# Tuning a minibinder against prefoldin subunit alpha

Our target is prefoldin subunit alpha: MSLGGGGQQQLQQLSQEIQAIEEEVEELEADVASLRQEQTEIEEAKEALDVLETGATVQVPLGGDAYVRAEVKDMDEVVVSLGGGYAAEQDSDAAASVLDEKKATIDGRIDDVQAEIADLSEEAEQLEQQAQQAQQQMMQQQMQAQQQPQDGEQ

We start from this 64-residue minibinder: PASFETRRAYRLFKRHLLRLLYEGGASPEDRERFNALVEIFKKKGLSDEQIAKLRKIIERIFLQ

A model of the two together, with the target as the first chain:
């Protein structure tokens, strides 16, 4: 009975596990990048709130690199999404404060995702060490089998 | 110790819970289903720390 067959199956399983973890990390890293981009957009909105005036002309993007010119109706009635499908009309200072709260919530979300990435990376390192140990054990068993006397071919 | 399949399922479930926490979509009925899944993970050998992480996220989802 060859123990090398069991060791090769273990190495293949560990390799698949490591690959699955690496793919999960890539997905989570993309999530962090998207969250950081959302924070950048929030900061740009805050900058706009600081400079926009009632009656100013702005270009509103429609998508597809198309814009429409619009006039700012009232900077005392800024609409900010509050999450959960709700939005509120607020003056410019209150809107900026709500945007700061949204950024802080995204910070917490980034922290949760980064903690998950760290946990996954640590598990991958442990699996890599297990794979190295299994590979070393399999090579030691092969050397012992080659040292045993054999007559003829099997 | 928990099998690789159990650890993978745990990670997928935790990621799903985090998505619900921040994006919404959980119904009140889901709380009992999630708690039942946590007990299954506990029986399958997840550590007390891993179980506590799941319970904390579930509480955050339903206390908002």
């Amino acid at each position: 009975m060859s123990l090398g067959g069991g060791g090769q199956q273990q190495l293949q399983q560990l390799s698949q596990e490591i690959q699955a973890i690496e793919e999960e990390v890539e997905e989570l890293e993309a999530d962090v990048a998207s969250l950081r981009q959302e924070q950048t957009e929030i900061e740009e909105a805050k900058e706009a709130l600081d400079v926009l005036e009632t009656g100013a002309t702005v270009q509103v993007p429609l998508g597809g690199d198309a814009y429409v010119r619009a006039e700012v109706k009232d900077m005392d009635e800024v609409v900010v999404s509050l999450g959960g499908g709700y939005a509120a009309e607020q003056d410019s200072d209150a809107a900026a404060s709500v945007l700061d709260e949204k950024k802080a919530t995204i910070d917490g979300r980034i922290d949760d995702v980064q903690a998950e990435i760290a946990d996954l990376s640590e598990e991958a390192e442990q699996l890599e060490q297990q794979a190295q140990q299994a590979q070393q054990q399999m090579m030691q068993q092969q050397m012992q089998a080659q040292q045993q006397p054999q007559d003829g071919e099997q | 110790p928990a099998s690789f399949e159990t650890r993978r399922a745990y990670r997928l479930f935790k990621r799903h819970l985090l998505r619900l926490l921040y994006e919404g979509g959980a119904s009140p009925e889901d709380r009992e289903r999630f708690n039942a899944l946590v007990e299954i993970f506990k029986k399958k050998g997840l550590s007390d720390e891993q179980i506590a992480k799941l319970r904390k996220i579930i509480e955050r989802i339903f206390l908002q």

Nothing here is measured in a lab; every structure and every effect is a computer prediction.

## Y22F

Let's begin on the binder's first helix, where Y22 rests against target R109 and D112 and hydrogen-bonds to D112. Swap it for phenylalanine, and predicted affinity holds steady. F22 loses the hydrogen bond but still lies against both residues, and reaches target V113 too. The ring may matter more than the hydroxyl. The starting design remains our template, the best so far.

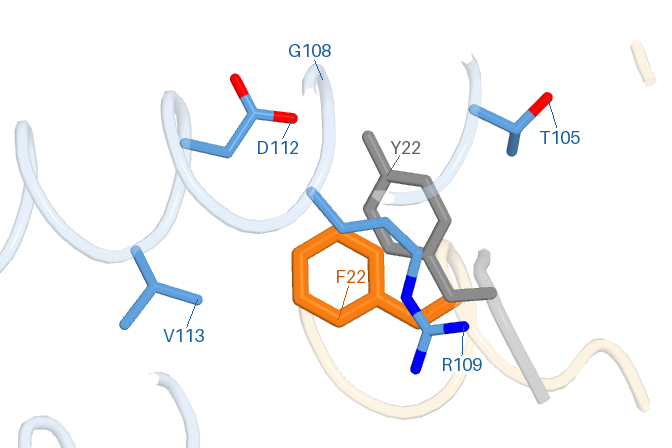
Y22F near target R109, D112 and V113, with the old side chain gray, the new one orange and target residues blue. The close-ups each come from a single predicted structure, whose polar contacts are dashed; the text counts only contacts that most of the models share.

## K53Q

Over on the binder's third helix, K53 forms a salt bridge with target D119. With glutamine there, computed binding is about the same. Q53 finds no lasting partner, and binder R60 loses its bridge to D112, but binder F4 and R8 gain contacts with target I21 and E24, perhaps compensating. We keep the template.

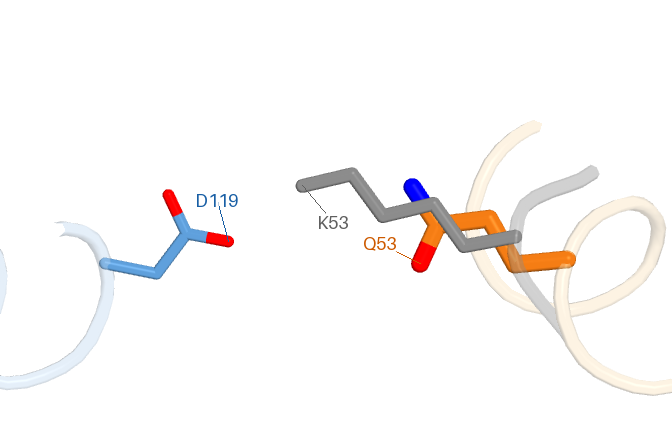
K53Q beside target D119.

## K14P/R60Q

This mutant replaces K14, which pairs with target E116, and R60, which pairs with target D112. Predicted affinity is far lower, and the model cannot place the binder reliably. Both positive charges are gone, and proline tends to break helices, so either swap could be responsible.

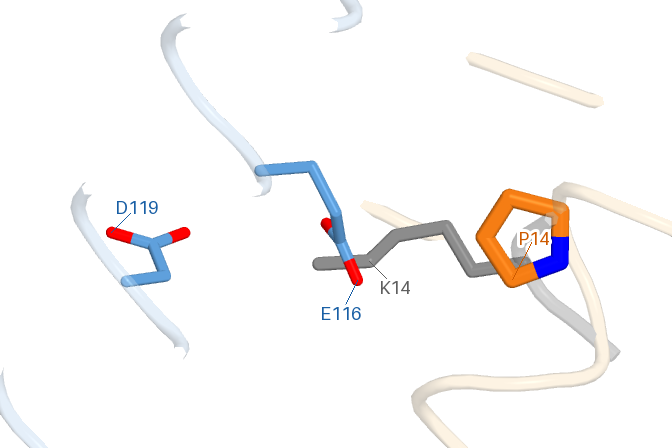
K14P laid onto the template's pose, near target E116 and D119.

## K14L/Y22Q

Now leucine replaces the lysine facing E116, and glutamine replaces the ring lying on R109 and D112. Computed binding goes down sharply, leaving no trustworthy complex. Losing a charge pair and a broad packing surface could both hurt, and we can't separate them.

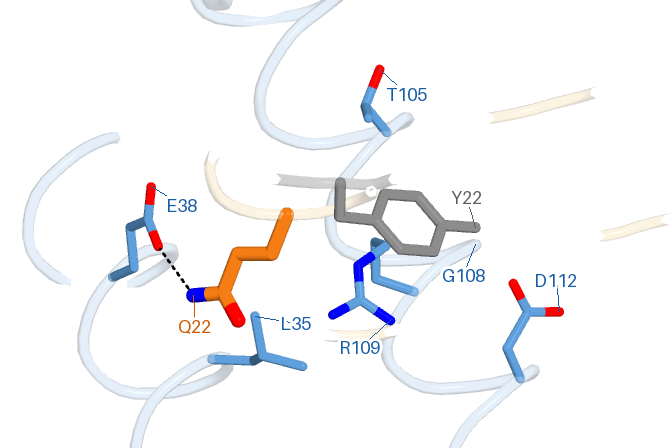
Y22Q with target T105, G108, R109 and D112.

## Y22V

What about changing only that tyrosine, this time to valine? The swap is expected to reduce affinity, and the binder's placement becomes uncertain. Since phenylalanine is tolerated, valine is probably too short to cover R109 and D112 as a ring does.

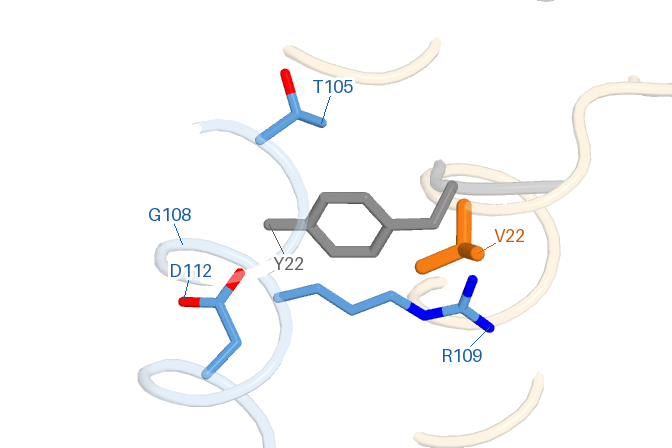
Y22V laid onto the template's pose, near target R109 and D112.

## R11K

Binder R11, on the first helix, bridges target E24 and E123 and leans on L120. Lysine keeps the charge, yet the calculation disfavors it and gives no dependable pose. Arginine's longer, forked side chain may be better at spanning the glutamates.

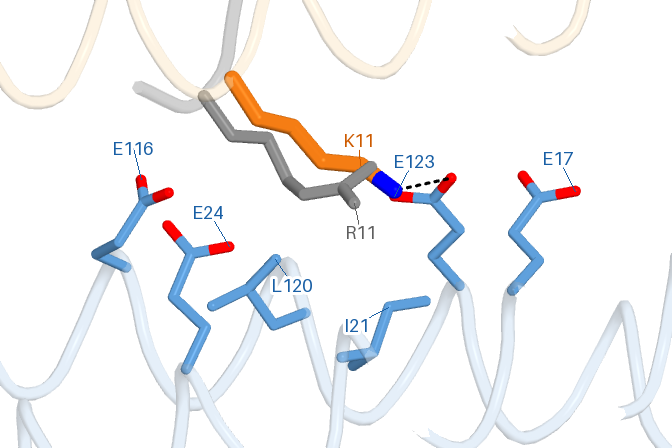
R11K among target E24, L120 and E123.

## R11K/L18F

Take that same swap and add phenylalanine at binder L18, which touches target D112. Predicted affinity is level with the template's. K11 holds E123 and L120 but not E24, while F18 sits against D112. Compared with R11K alone, L18F appears to make up the loss, perhaps through its larger surface. The template stays.

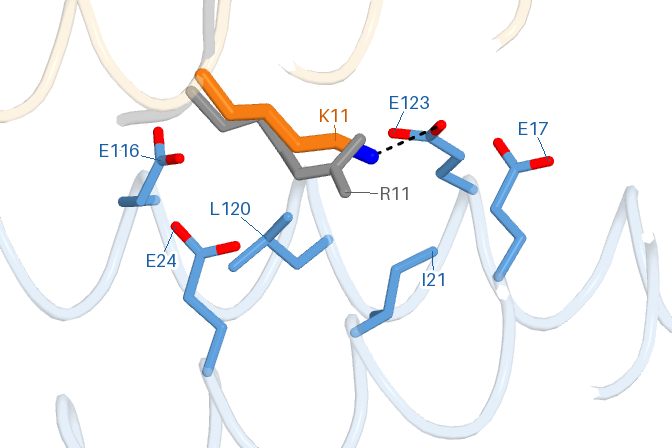
R11K in the double mutant, with target E24, L120 and E123.

## R7A/R8S/R15M/K53L

Here binder R7 pairs with target E17 and E123, R15 with E27, and K53 with D119, while R8 has no regular partner. Replacing them all with neutral residues is strongly disfavored by the calculation, and no convincing complex emerges. Stripping so much positive charge from opposite an acidic surface is the likely cause, though we can't single out one swap.

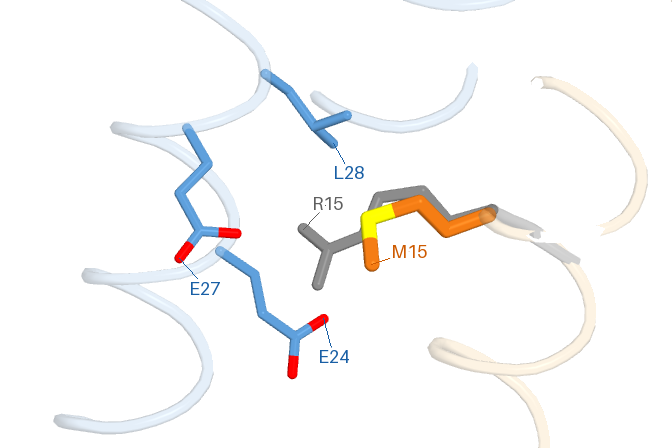
R15M laid onto the template's pose, near target E24, E27 and L28.

## E23M

Binder E23, late in the first helix, lies against target R109 and forms a salt bridge with it. With methionine, computed binding goes down and the pose is unreliable. Methionine offers length but no charge, which suggests that this basic spot prefers an acidic partner.

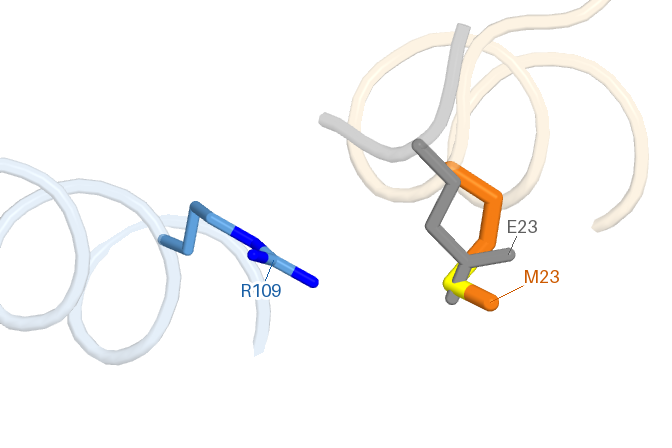
E23M beside target R109.

## L63A

Next, L63 sits in a loop at the binder's tail, with no persistent target contact. Trimming it to alanine is expected to enhance affinity. A63 stays clear of the target too, although binder Y22 now also meets target G108. The contacts don't really explain the gain. This mutant becomes the template.

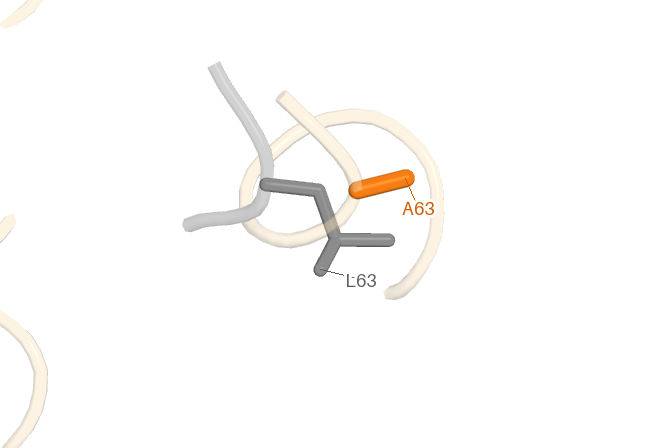
L63A, with no target residue close enough to draw.

## F4Y/K14R

In this template, binder F4 nestles against target E17, A20 and I21, and K14 bridges E116 and D119. We add a hydroxyl to one and make the other arginine. Predicted affinity is much lower, with no reliable placement. The hydroxyl may suit that partly greasy patch poorly, or arginine may fit badly; this mutant can't tell us which.

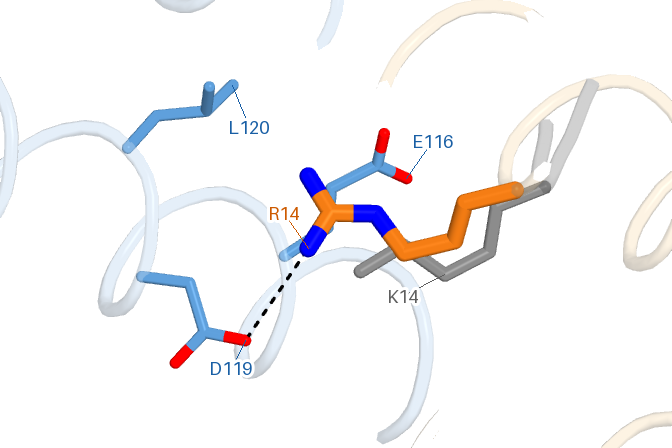
K14R near target E116, D119 and L120.

## R19D/I57V

Neither R19, on the binder's first helix, nor I57, on its third, keeps steady contact with the target. With aspartate and valine in their places, computed binding goes up. D19 forms a salt bridge with target R109, while V57 stays out of contact. Turning possible repulsion into attraction is a plausible reason, but V57 may contribute. Both swaps enter the template.

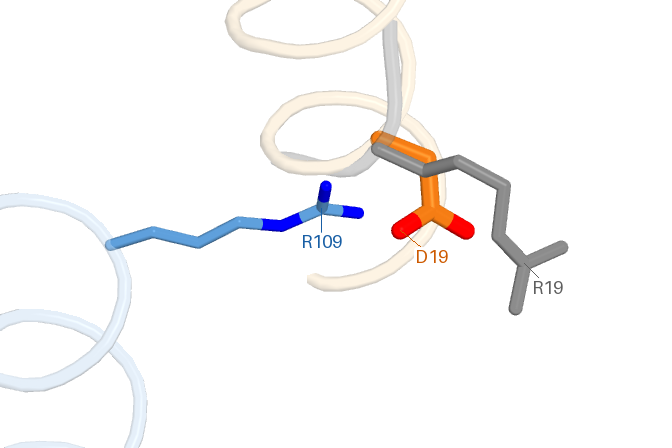
R19D beside target R109.

## K53M

We return to K53, still paired with target D119, and try methionine. Predicted affinity is far lower. M53 has no steady partner, and elsewhere binder R7 loses its bridge to E17, K14 its bridge to D119, and Y22 its hydrogen bond to the G108 backbone. Glutamine was tolerated in an earlier template, so charge loss alone is an incomplete explanation. A greasy side chain may be unwelcome, or this template may depend more on K53.

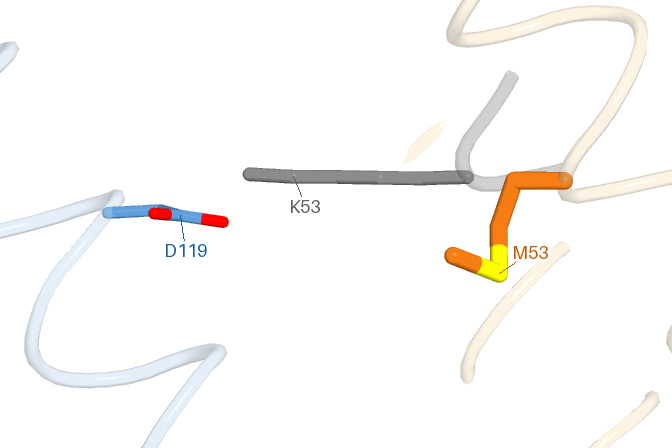
K53M beside target D119.

## R8K/K14L/R15Q/K53R

Binder R8 only grazes target E24, K14 and K53 pair with D119, and R15 bridges E24 and E27 while touching L28. Swapping them together is expected to reduce affinity greatly. K8 still brushes E24 and R53 keeps its bridge, but L14 loses contact and Q15 just skims L28. Binder R7 also lets go of E17. The charges lost at 14 and 15 are the likeliest causes, though neither is isolated.

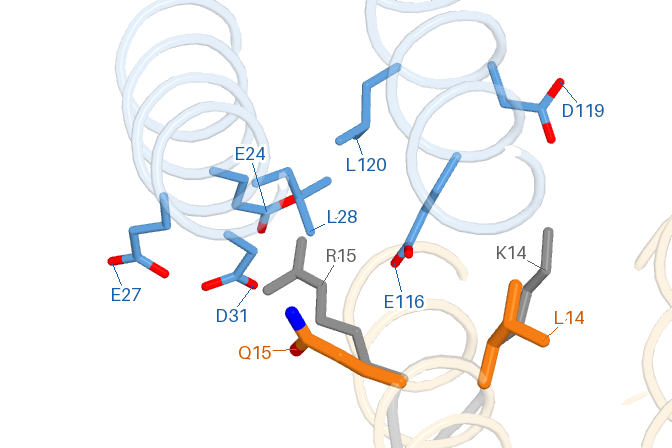
R15Q and K14L with target E24, E27, L28, E116 and D119.

## R7A/K14Y/Y22F/K53R

In the template, R7 bridges target E17 and E123, and K14 and K53 bridge D119. Y22 covers T105, G108, R109 and D112, hydrogen-bonding to D112 and the target backbone. With these swaps, computed binding goes down steeply and the model settles on no firm pose. I suspect the missing charges at 7 and 14, although the tyrosine hydroxyl may matter more now than it did at the start.

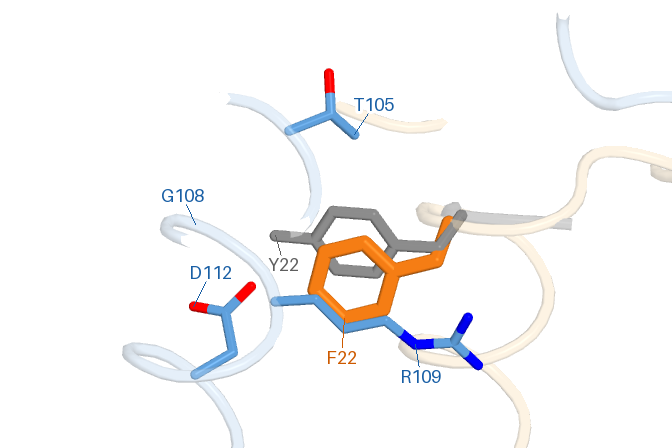
Y22F laid onto the template's pose, near target T105, G108, R109 and D112.

## R8Q/Y10A/E23D/K44E

Binder R8 brushes target E24, and E23 pairs with R109. Y10, on the first helix, and K44, on the second, have no steady target contacts. This mutant is favored by the calculation. Q8 hydrogen-bonds to E24, and D23 keeps the R109 bridge, while A10 and E44 remain out of contact. Meanwhile, the bridges from binder R7 to E17, K14 to D119 and R15 to E24 disappear. The new hydrogen bond may help, but no swap can take sole credit. We carry them all forward.

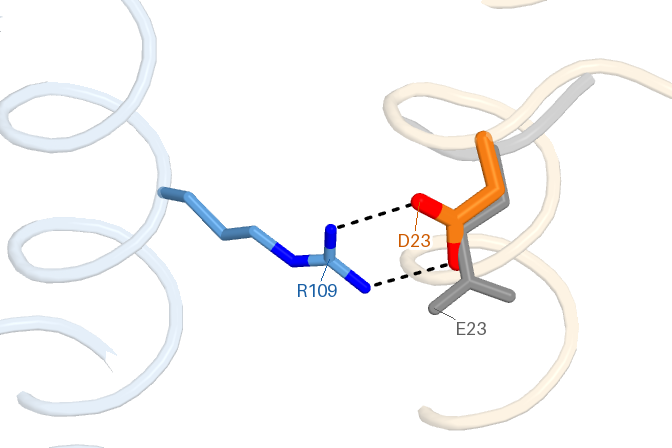
E23D beside target R109.

## What this target wants

That gives us the best design, R8Q/Y10A/R19D/E23D/K44E/I57V/L63A, with a confidently modelled interface and far higher predicted affinity than the start: PASFETRQAARLFKRHLLDLLYDGGASPEDRERFNALVEIFKKEGLSDEQIAKLRKVIERIFAQ

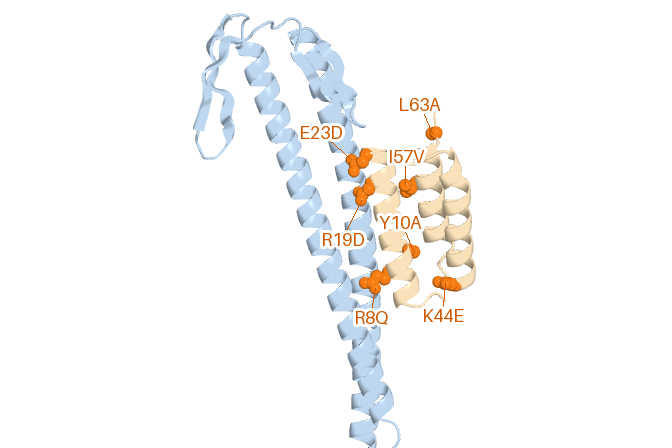
The final complex, target pale blue and binder pale orange, with side chains that differ from the start as orange spheres.

The predictions favor a binder whose first helix lines up positive charges along the target's acidic helices: R7 facing E123, R11 spanning E24 and E123, K14 facing E116, and R15 facing E27. From the third helix, K53 and R60 meet D119 and D112. Around target R109 the preference reverses, toward acidic residues at binder positions 19 and 23.

Packing comes from binder F4 against A20 and I21, a hydrophobic residue at 18, and an aromatic ring at 22 lying over R109 and D112. Polar Q8 suits target E24.

The predictions argue against valine at 22, methionine at 23 or 53, lysine at 11 on its own, and removing several positive interface charges together. Every mutant that replaces K14 is strongly disfavored, though always alongside other swaps, so lysine is the cautious choice there.